Interviewer: The target is a type II toxin-antitoxin system RelE/ParE family toxin from the Telluria group.

Target sequence: MCAASVKQAKRTVRWSAAAQRALDQTMAHINAQDYSTGLLVLQRVSKVIDLLSTQPDIGTPTYLPALRRYPVPKTGHTIEYRVTANDIVIVR

Starting minibinder: SPQEEVDRLMFRLILLMIQLLQVMNRHGPAAHKGPARERAESLIAQIEEVIRQLRERVPGSPSFRALVKIFKAIMKEYDELGKQN

Computed backbone of the complex, before any changes:
């Protein structure tokens, strides 16, 4: 049981301080206009984060080797993230 | 500072709601059963505590009020998953 987790690994998702501020600002901006759009954005972000936690290589590589990008469908937003051995770090 | 604490609580609220949505996405109606239900109930309890703390600090904040509306919508969806037997 314990040994099997090494490769199956759903990585822990962490958010940089910059990404935390960006998400708060994005949500504040959206919520000032329409909370139903805010719900939709959160739903799509949650699906992307879940996908990246198990398939981190699907994002587009950037000039920075560890840094990748993945679009959040139909929102106009892009998640930038870094893959470590145990974690996905949301940078944006 | 007091503003930094509000900012941390706001992000924590958003993060917890994302985690609850992830449980719902992964399990669908099964989010009302077994370990998934336990996880969802734990997340809901944590969300409610963060909302309580934010209400004490910034009850009139439009951003806070909007997040509460989003949480209520998430709860409506969660409850509806349980009705699809």

Designer: All structures and binding effects here are computed, not measured.

Interviewer: What do the binder edits Phe11→Tyr, Asn25→Thr and Leu67→Ser do?

Designer: They are predicted to impair binding greatly, so the starting sequence remains the baseline. There, Phe11 on helix 1 rests against target Trp15, Gln20, Leu23 and Asp24, while Asn25 hydrogen-bonds to target Ser46. Tyrosine's hydroxyl may fit poorly and threonine may fall short, but no reliable bound structure emerges to check this.

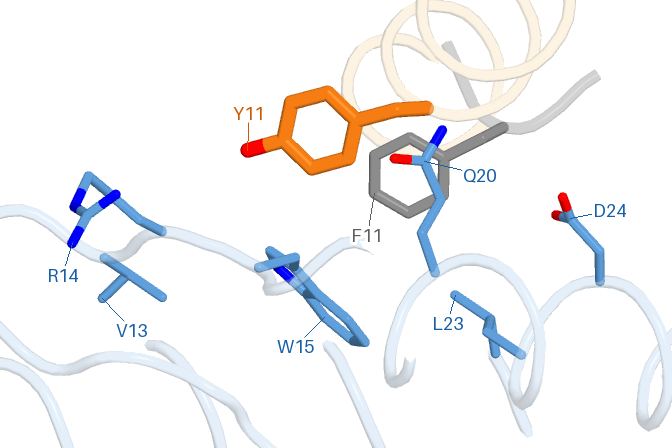
Phe11→Tyr, with the old side chain gray, the new one orange, and target residues including Trp15, Gln20, Leu23 and Asp24 blue. Only one of the repeated predictions is pictured each time, with dashes for its possible hydrogen bonds; a bond that most other predictions lack is treated as absent in the text.

Interviewer: What about Leu21→Glu, Ser63→Gly and Leu67→Met?

Designer: The calculation strongly disfavors them. Leu21 lies against target Leu42 and Gln43, where a charge may be costly to bury, and glycine could loosen helix 3. The new contacts are uncertain.

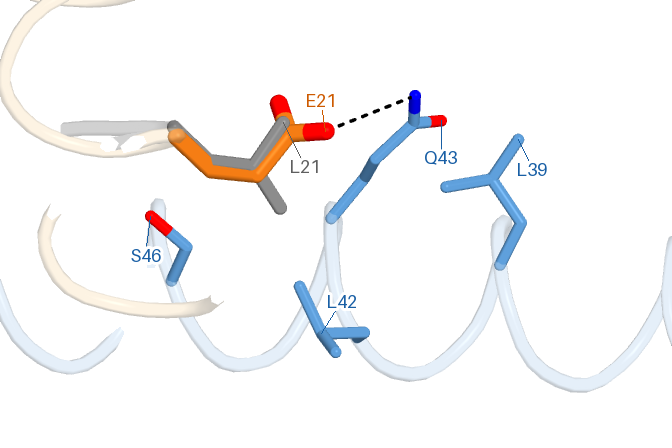
Leu21→Glu beside target Leu39, Leu42, Gln43 and Ser46.

Interviewer: And Phe11→Leu, Leu21→Ile and Lys69→Val?

Designer: This design is computed to be unfavorable, with no dependable placement on the target. Positions 11 and 21 stay hydrophobic, so shape may matter too, though valine could also lose Lys69's contact with target Tyr35.

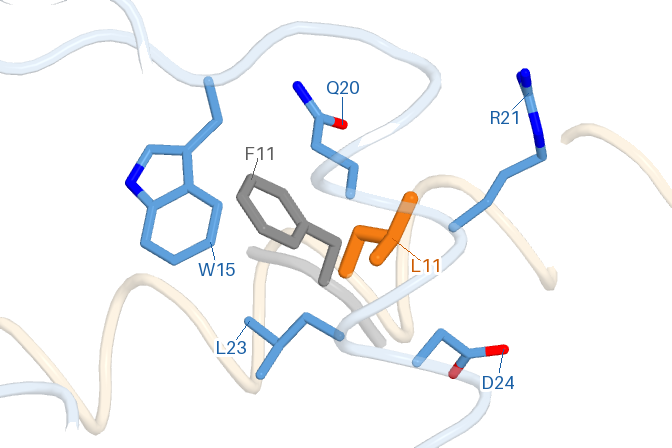
Phe11→Leu near target Trp15, Gln20, Leu23 and Asp24.

Interviewer: How do Met10→Arg and Ser63→Arg fare?

Designer: They are predicted to improve binding greatly, and both enter the baseline. The old side chains only graze the target. The arginines, from helices 1 and 3, each form a salt bridge with target Asp24, and Arg63 also meets target Ala28. Charge pairing probably explains the gain, even though the binder's Asp7 now sits near that same acid.

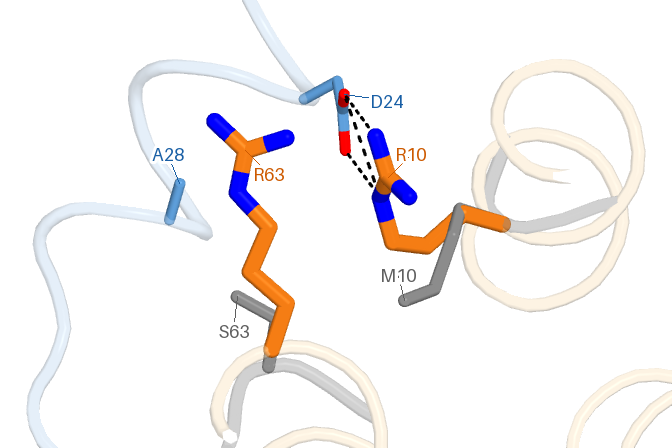
Ser63→Arg and Met10→Arg with target Asp24 and Ala28.

Interviewer: What follows from Ile14→Ala, Leu21→His and Lys69→Phe?

Designer: They are computed to be highly unfavorable. Ile14 covers target Leu23 and Met27, which alanine may leave exposed, and histidine brings polarity to the position facing target Leu42. Without a trustworthy bound structure, both explanations are tentative.

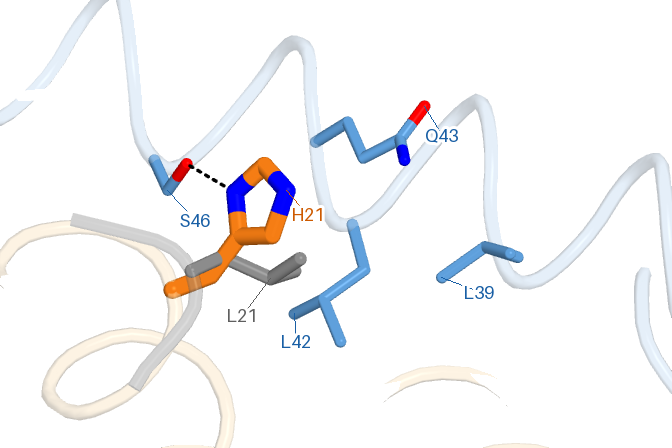
Leu21→His with target Leu39, Leu42, Gln43 and Ser46.

Interviewer: And Gln22→Phe with Glu77→Arg?

Designer: The pair is predicted to impair binding. Phenylalanine contacts target Asp50 and bonds through its backbone to target Ser46, but lacks glutamine's side-chain hydrogen bond there. Arg77 leans on target Leu39, giving up glutamate's hydrogen bond to target Gln43. The packing apparently cannot replace those bonds.

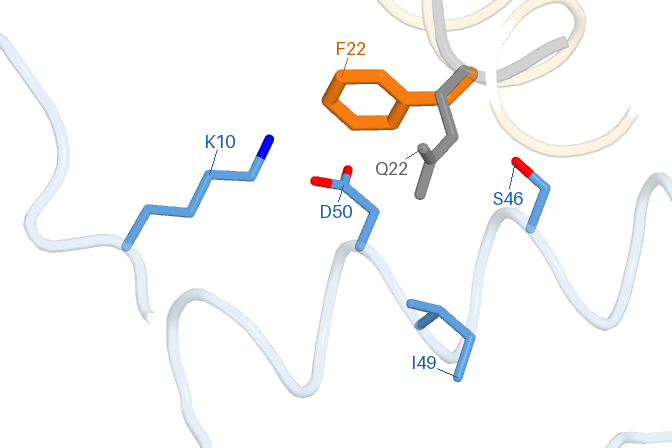
Gln22→Phe near target Lys10, Ser46, Ile49 and Asp50.

Interviewer: What about Arg10→Lys, Ala66→Asn and Lys69→Ala?

Designer: The calculation disfavors them. Lys10 keeps the charge but loses the salt bridge to target Asp24, suggesting that arginine's reach matters. Ala69 retains target Tyr35 but loses target Ala32. Asn66 gains a hydrogen bond to the backbone of target Asn31, seemingly too little compensation.

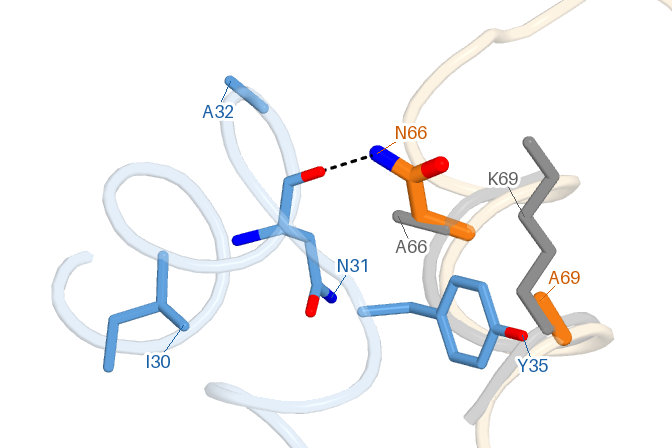
Ala66→Asn and Lys69→Ala beside target Ile30, Asn31, Ala32 and Tyr35.

Interviewer: How about Ile18→Glu, Leu21→His and Arg26→Tyr?

Designer: They are predicted to impair binding severely, and the bound arrangement is unclear. Ile18 and Leu21 both cover target Leu42, which probably suits polar replacements poorly. Tyrosine also cannot reproduce Arg26's salt bridge with target Asp50.

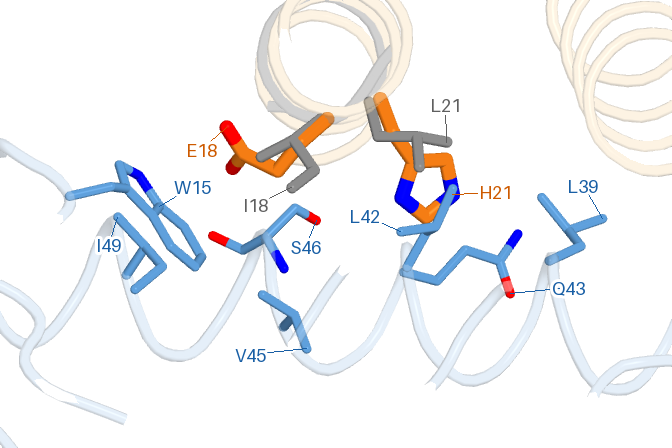
Ile18→Glu and Leu21→His, overlaid on the baseline's pose, near target Trp15, Leu42, Gln43 and Ser46.

Interviewer: And Ala66→Arg, Leu67→Tyr and Glu77→Thr?

Designer: This design is computed to be unfavorable. Arg66 reaches target Ala28 and Ala32, while Tyr67 bonds to target Asp24 and touches target Met27. However, the binder's Ile14 loses target Met27 and its Arg63 loses target Ala28, so the larger residues may simply displace existing contacts. Thr77 also drops the bond to target Gln43.

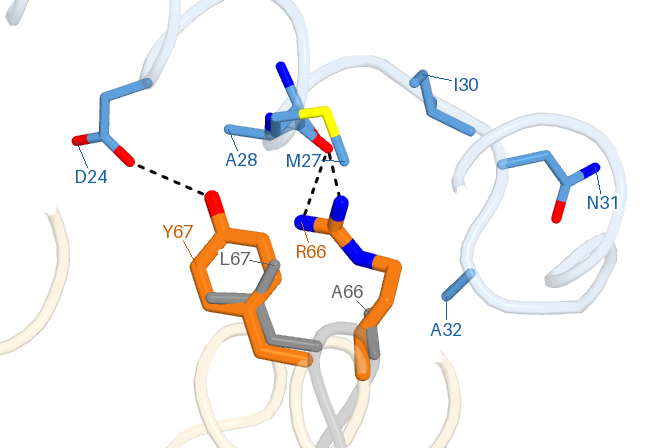
Ala66→Arg and Leu67→Tyr with target Asp24, Met27, Ala28 and Ala32.

Interviewer: What do Ile14→Met, Ala66→Met and Lys69→Arg do?

Designer: They are favored by the calculation and join the baseline. Met14 keeps target Leu23 and Met27 and adds target Asp24. Where alanine made little contact, Met66 settles against target Ala32 and Tyr35. Arg69 stays on that tyrosine, and Ile18 gains target Trp15. Flexible methionines plausibly fill spare room, though no edit can be credited alone.

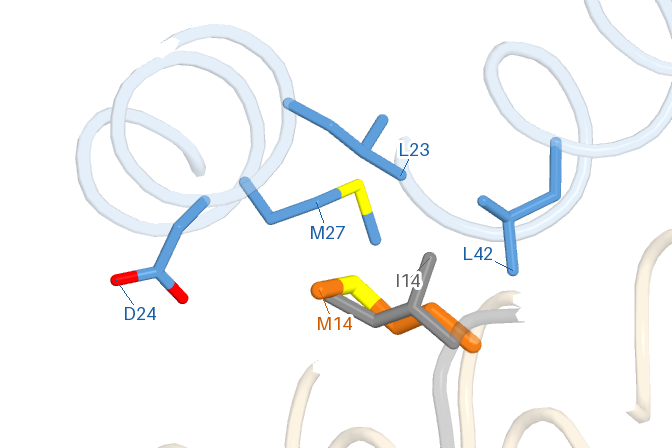
Ile14→Met among target Leu23, Asp24, Met27 and Leu42.

Interviewer: What about Ile18→Leu with Leu21→Pro?

Designer: These are predicted to impair binding. Leu18 adds target Val45, but proline gives up Leu21's contacts with target Leu42 and Gln43. One turn along, Asn25 loses target Ser46 and Lys47, perhaps because proline distorts helix 1.

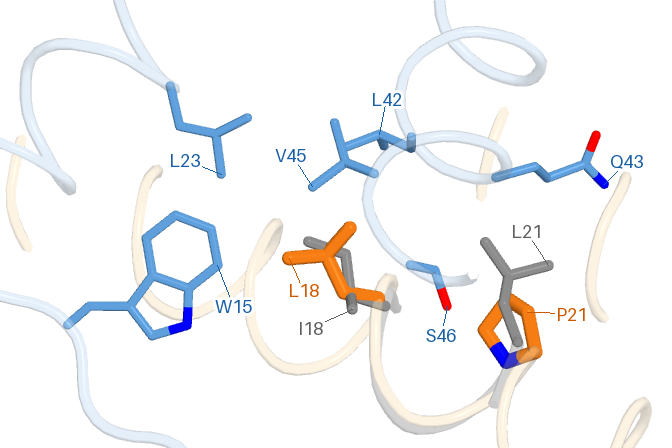
Ile18→Leu and Leu21→Pro near target Trp15, Leu42, Gln43, Val45 and Ser46.

Interviewer: And Gln22→Tyr with Pro62→Val?

Designer: The calculation disfavors the pair. Val62 sits more snugly against target Ala32, but the side-chain hydrogen bonds from positions 22 and 25 to target Ser46 disappear, although backbone bonds form. As with phenylalanine, a ring at 22 may suit this polar spot poorly.

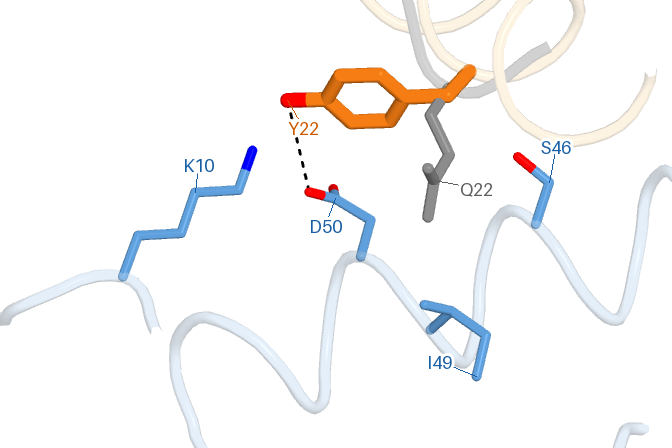
Gln22→Tyr beside target Lys10, Ser46, Ile49 and Asp50.

Interviewer: How do Met14→Gln, Arg63→Phe and Leu67→Lys fare?

Designer: They are computed to be very unfavorable. Gln14 hydrogen-bonds to target Asp24 but leaves target Leu23. Phe63 makes no lasting contact, forfeiting arginine's salt bridge and its hydrogen bond to the backbone of target Asp24, while Lys67 only brushes the surface. The losses at 14 and 63 probably dominate.

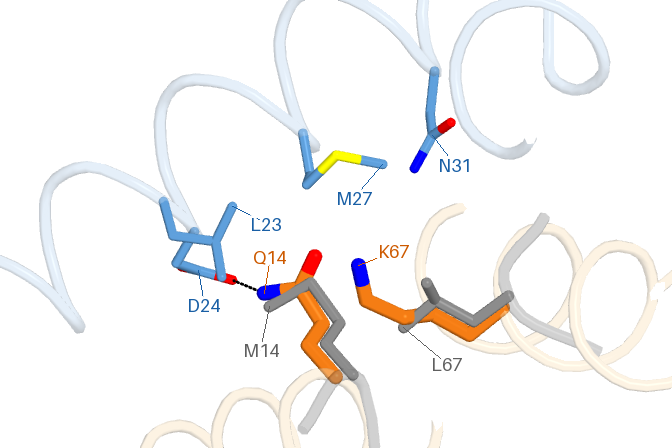
Met14→Gln and Leu67→Lys with target Leu23, Asp24, Met27 and Asn31.

Interviewer: What about Asp7→Glu, Lys33→Leu and Ile51→Glu?

Designer: They are predicted to improve binding, and this design becomes the baseline. None of the new residues holds a target contact. Replacing Asp7 may relieve repulsion from target Asp24. Contacts do not explain any contribution from position 33 in a loop or 51 on helix 2.

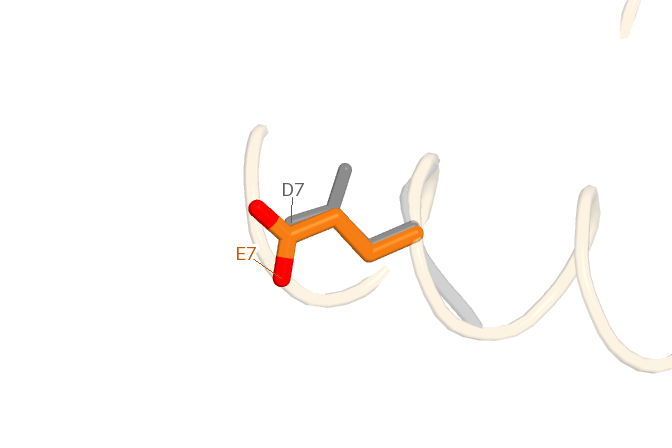
Asp7→Glu, with no target residue close enough to be drawn.

Interviewer: And Leu15→Phe, Arg63→Phe and Arg69→Gln?

Designer: The calculation heavily disfavors them. Positions 15 and 69 keep their respective target partners, Trp15 and Tyr35, although Ile18 loses that tryptophan. Phe63 lies against target Met27 and Ala28 but cannot pair with target Asp24, again suggesting that the salt bridge matters.

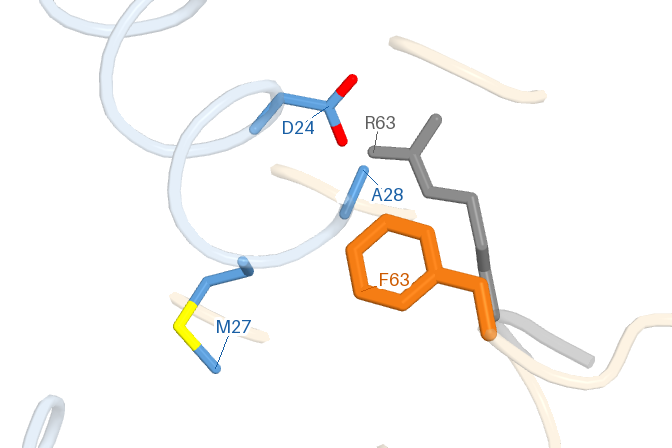
Arg63→Phe near target Asp24, Met27 and Ala28.

Interviewer: What do Phe11→Arg, Arg69→Lys and Glu77→Ile do?

Designer: They are predicted to impair binding greatly, leaving no reliable complex. Arginine puts a charge where Phe11 meets target Trp15 and Leu23, and isoleucine cannot keep Glu77's bond to target Gln43. Either could contribute.

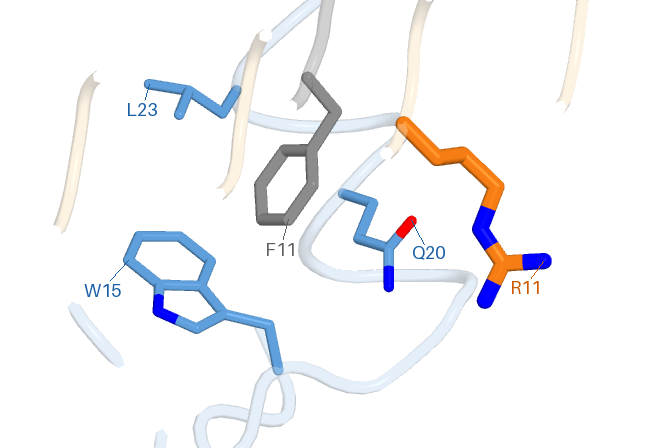
Phe11→Arg, overlaid on the baseline's pose, with target Trp15, Gln20 and Leu23.

Interviewer: Which design comes out best overall?

Designer: The one carrying Asp7→Glu, Met10→Arg, Ile14→Met, Lys33→Leu, Ile51→Glu, Ser63→Arg, Ala66→Met and Lys69→Arg, which is computed to be far more favorable than the start.

Its sequence: SPQEEVERLRFRLMLLMIQLLQVMNRHGPAAHLGPARERAESLIAQIEEVERQLRERVPGSPRFRMLVRIFKAIMKEYDELGKQN

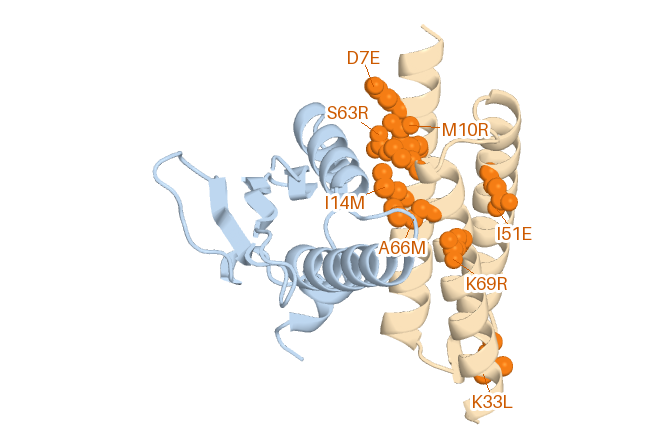
The whole complex, with the target pale blue, the binder pale orange, and side chains that differ from the start as orange spheres.

Interviewer: What does this target want from a binder?

Designer: The predictions favor a hydrophobic stripe on helix 1, with Phe11, Met14, Ile18 and Leu21 covering target Trp15, Leu23, Met27 and Leu42. On helix 3, they favor long or nonpolar side chains, with Met66, Arg69, Ile70 and Ile74 around target Tyr35 and Leu39. The preferred polar partners are arginines at 10 and 63 for target Asp24, Gln22 and Asn25 for target Ser46, and Glu77 for target Gln43.

Because the edits come in groups, rules for single positions are inferences. Still, the predictions argue against charging the stripe, reshaping Phe11 or Leu21, putting proline within helix 1, placing rings at 22 or 63, and leaving an acid close to target Asp24.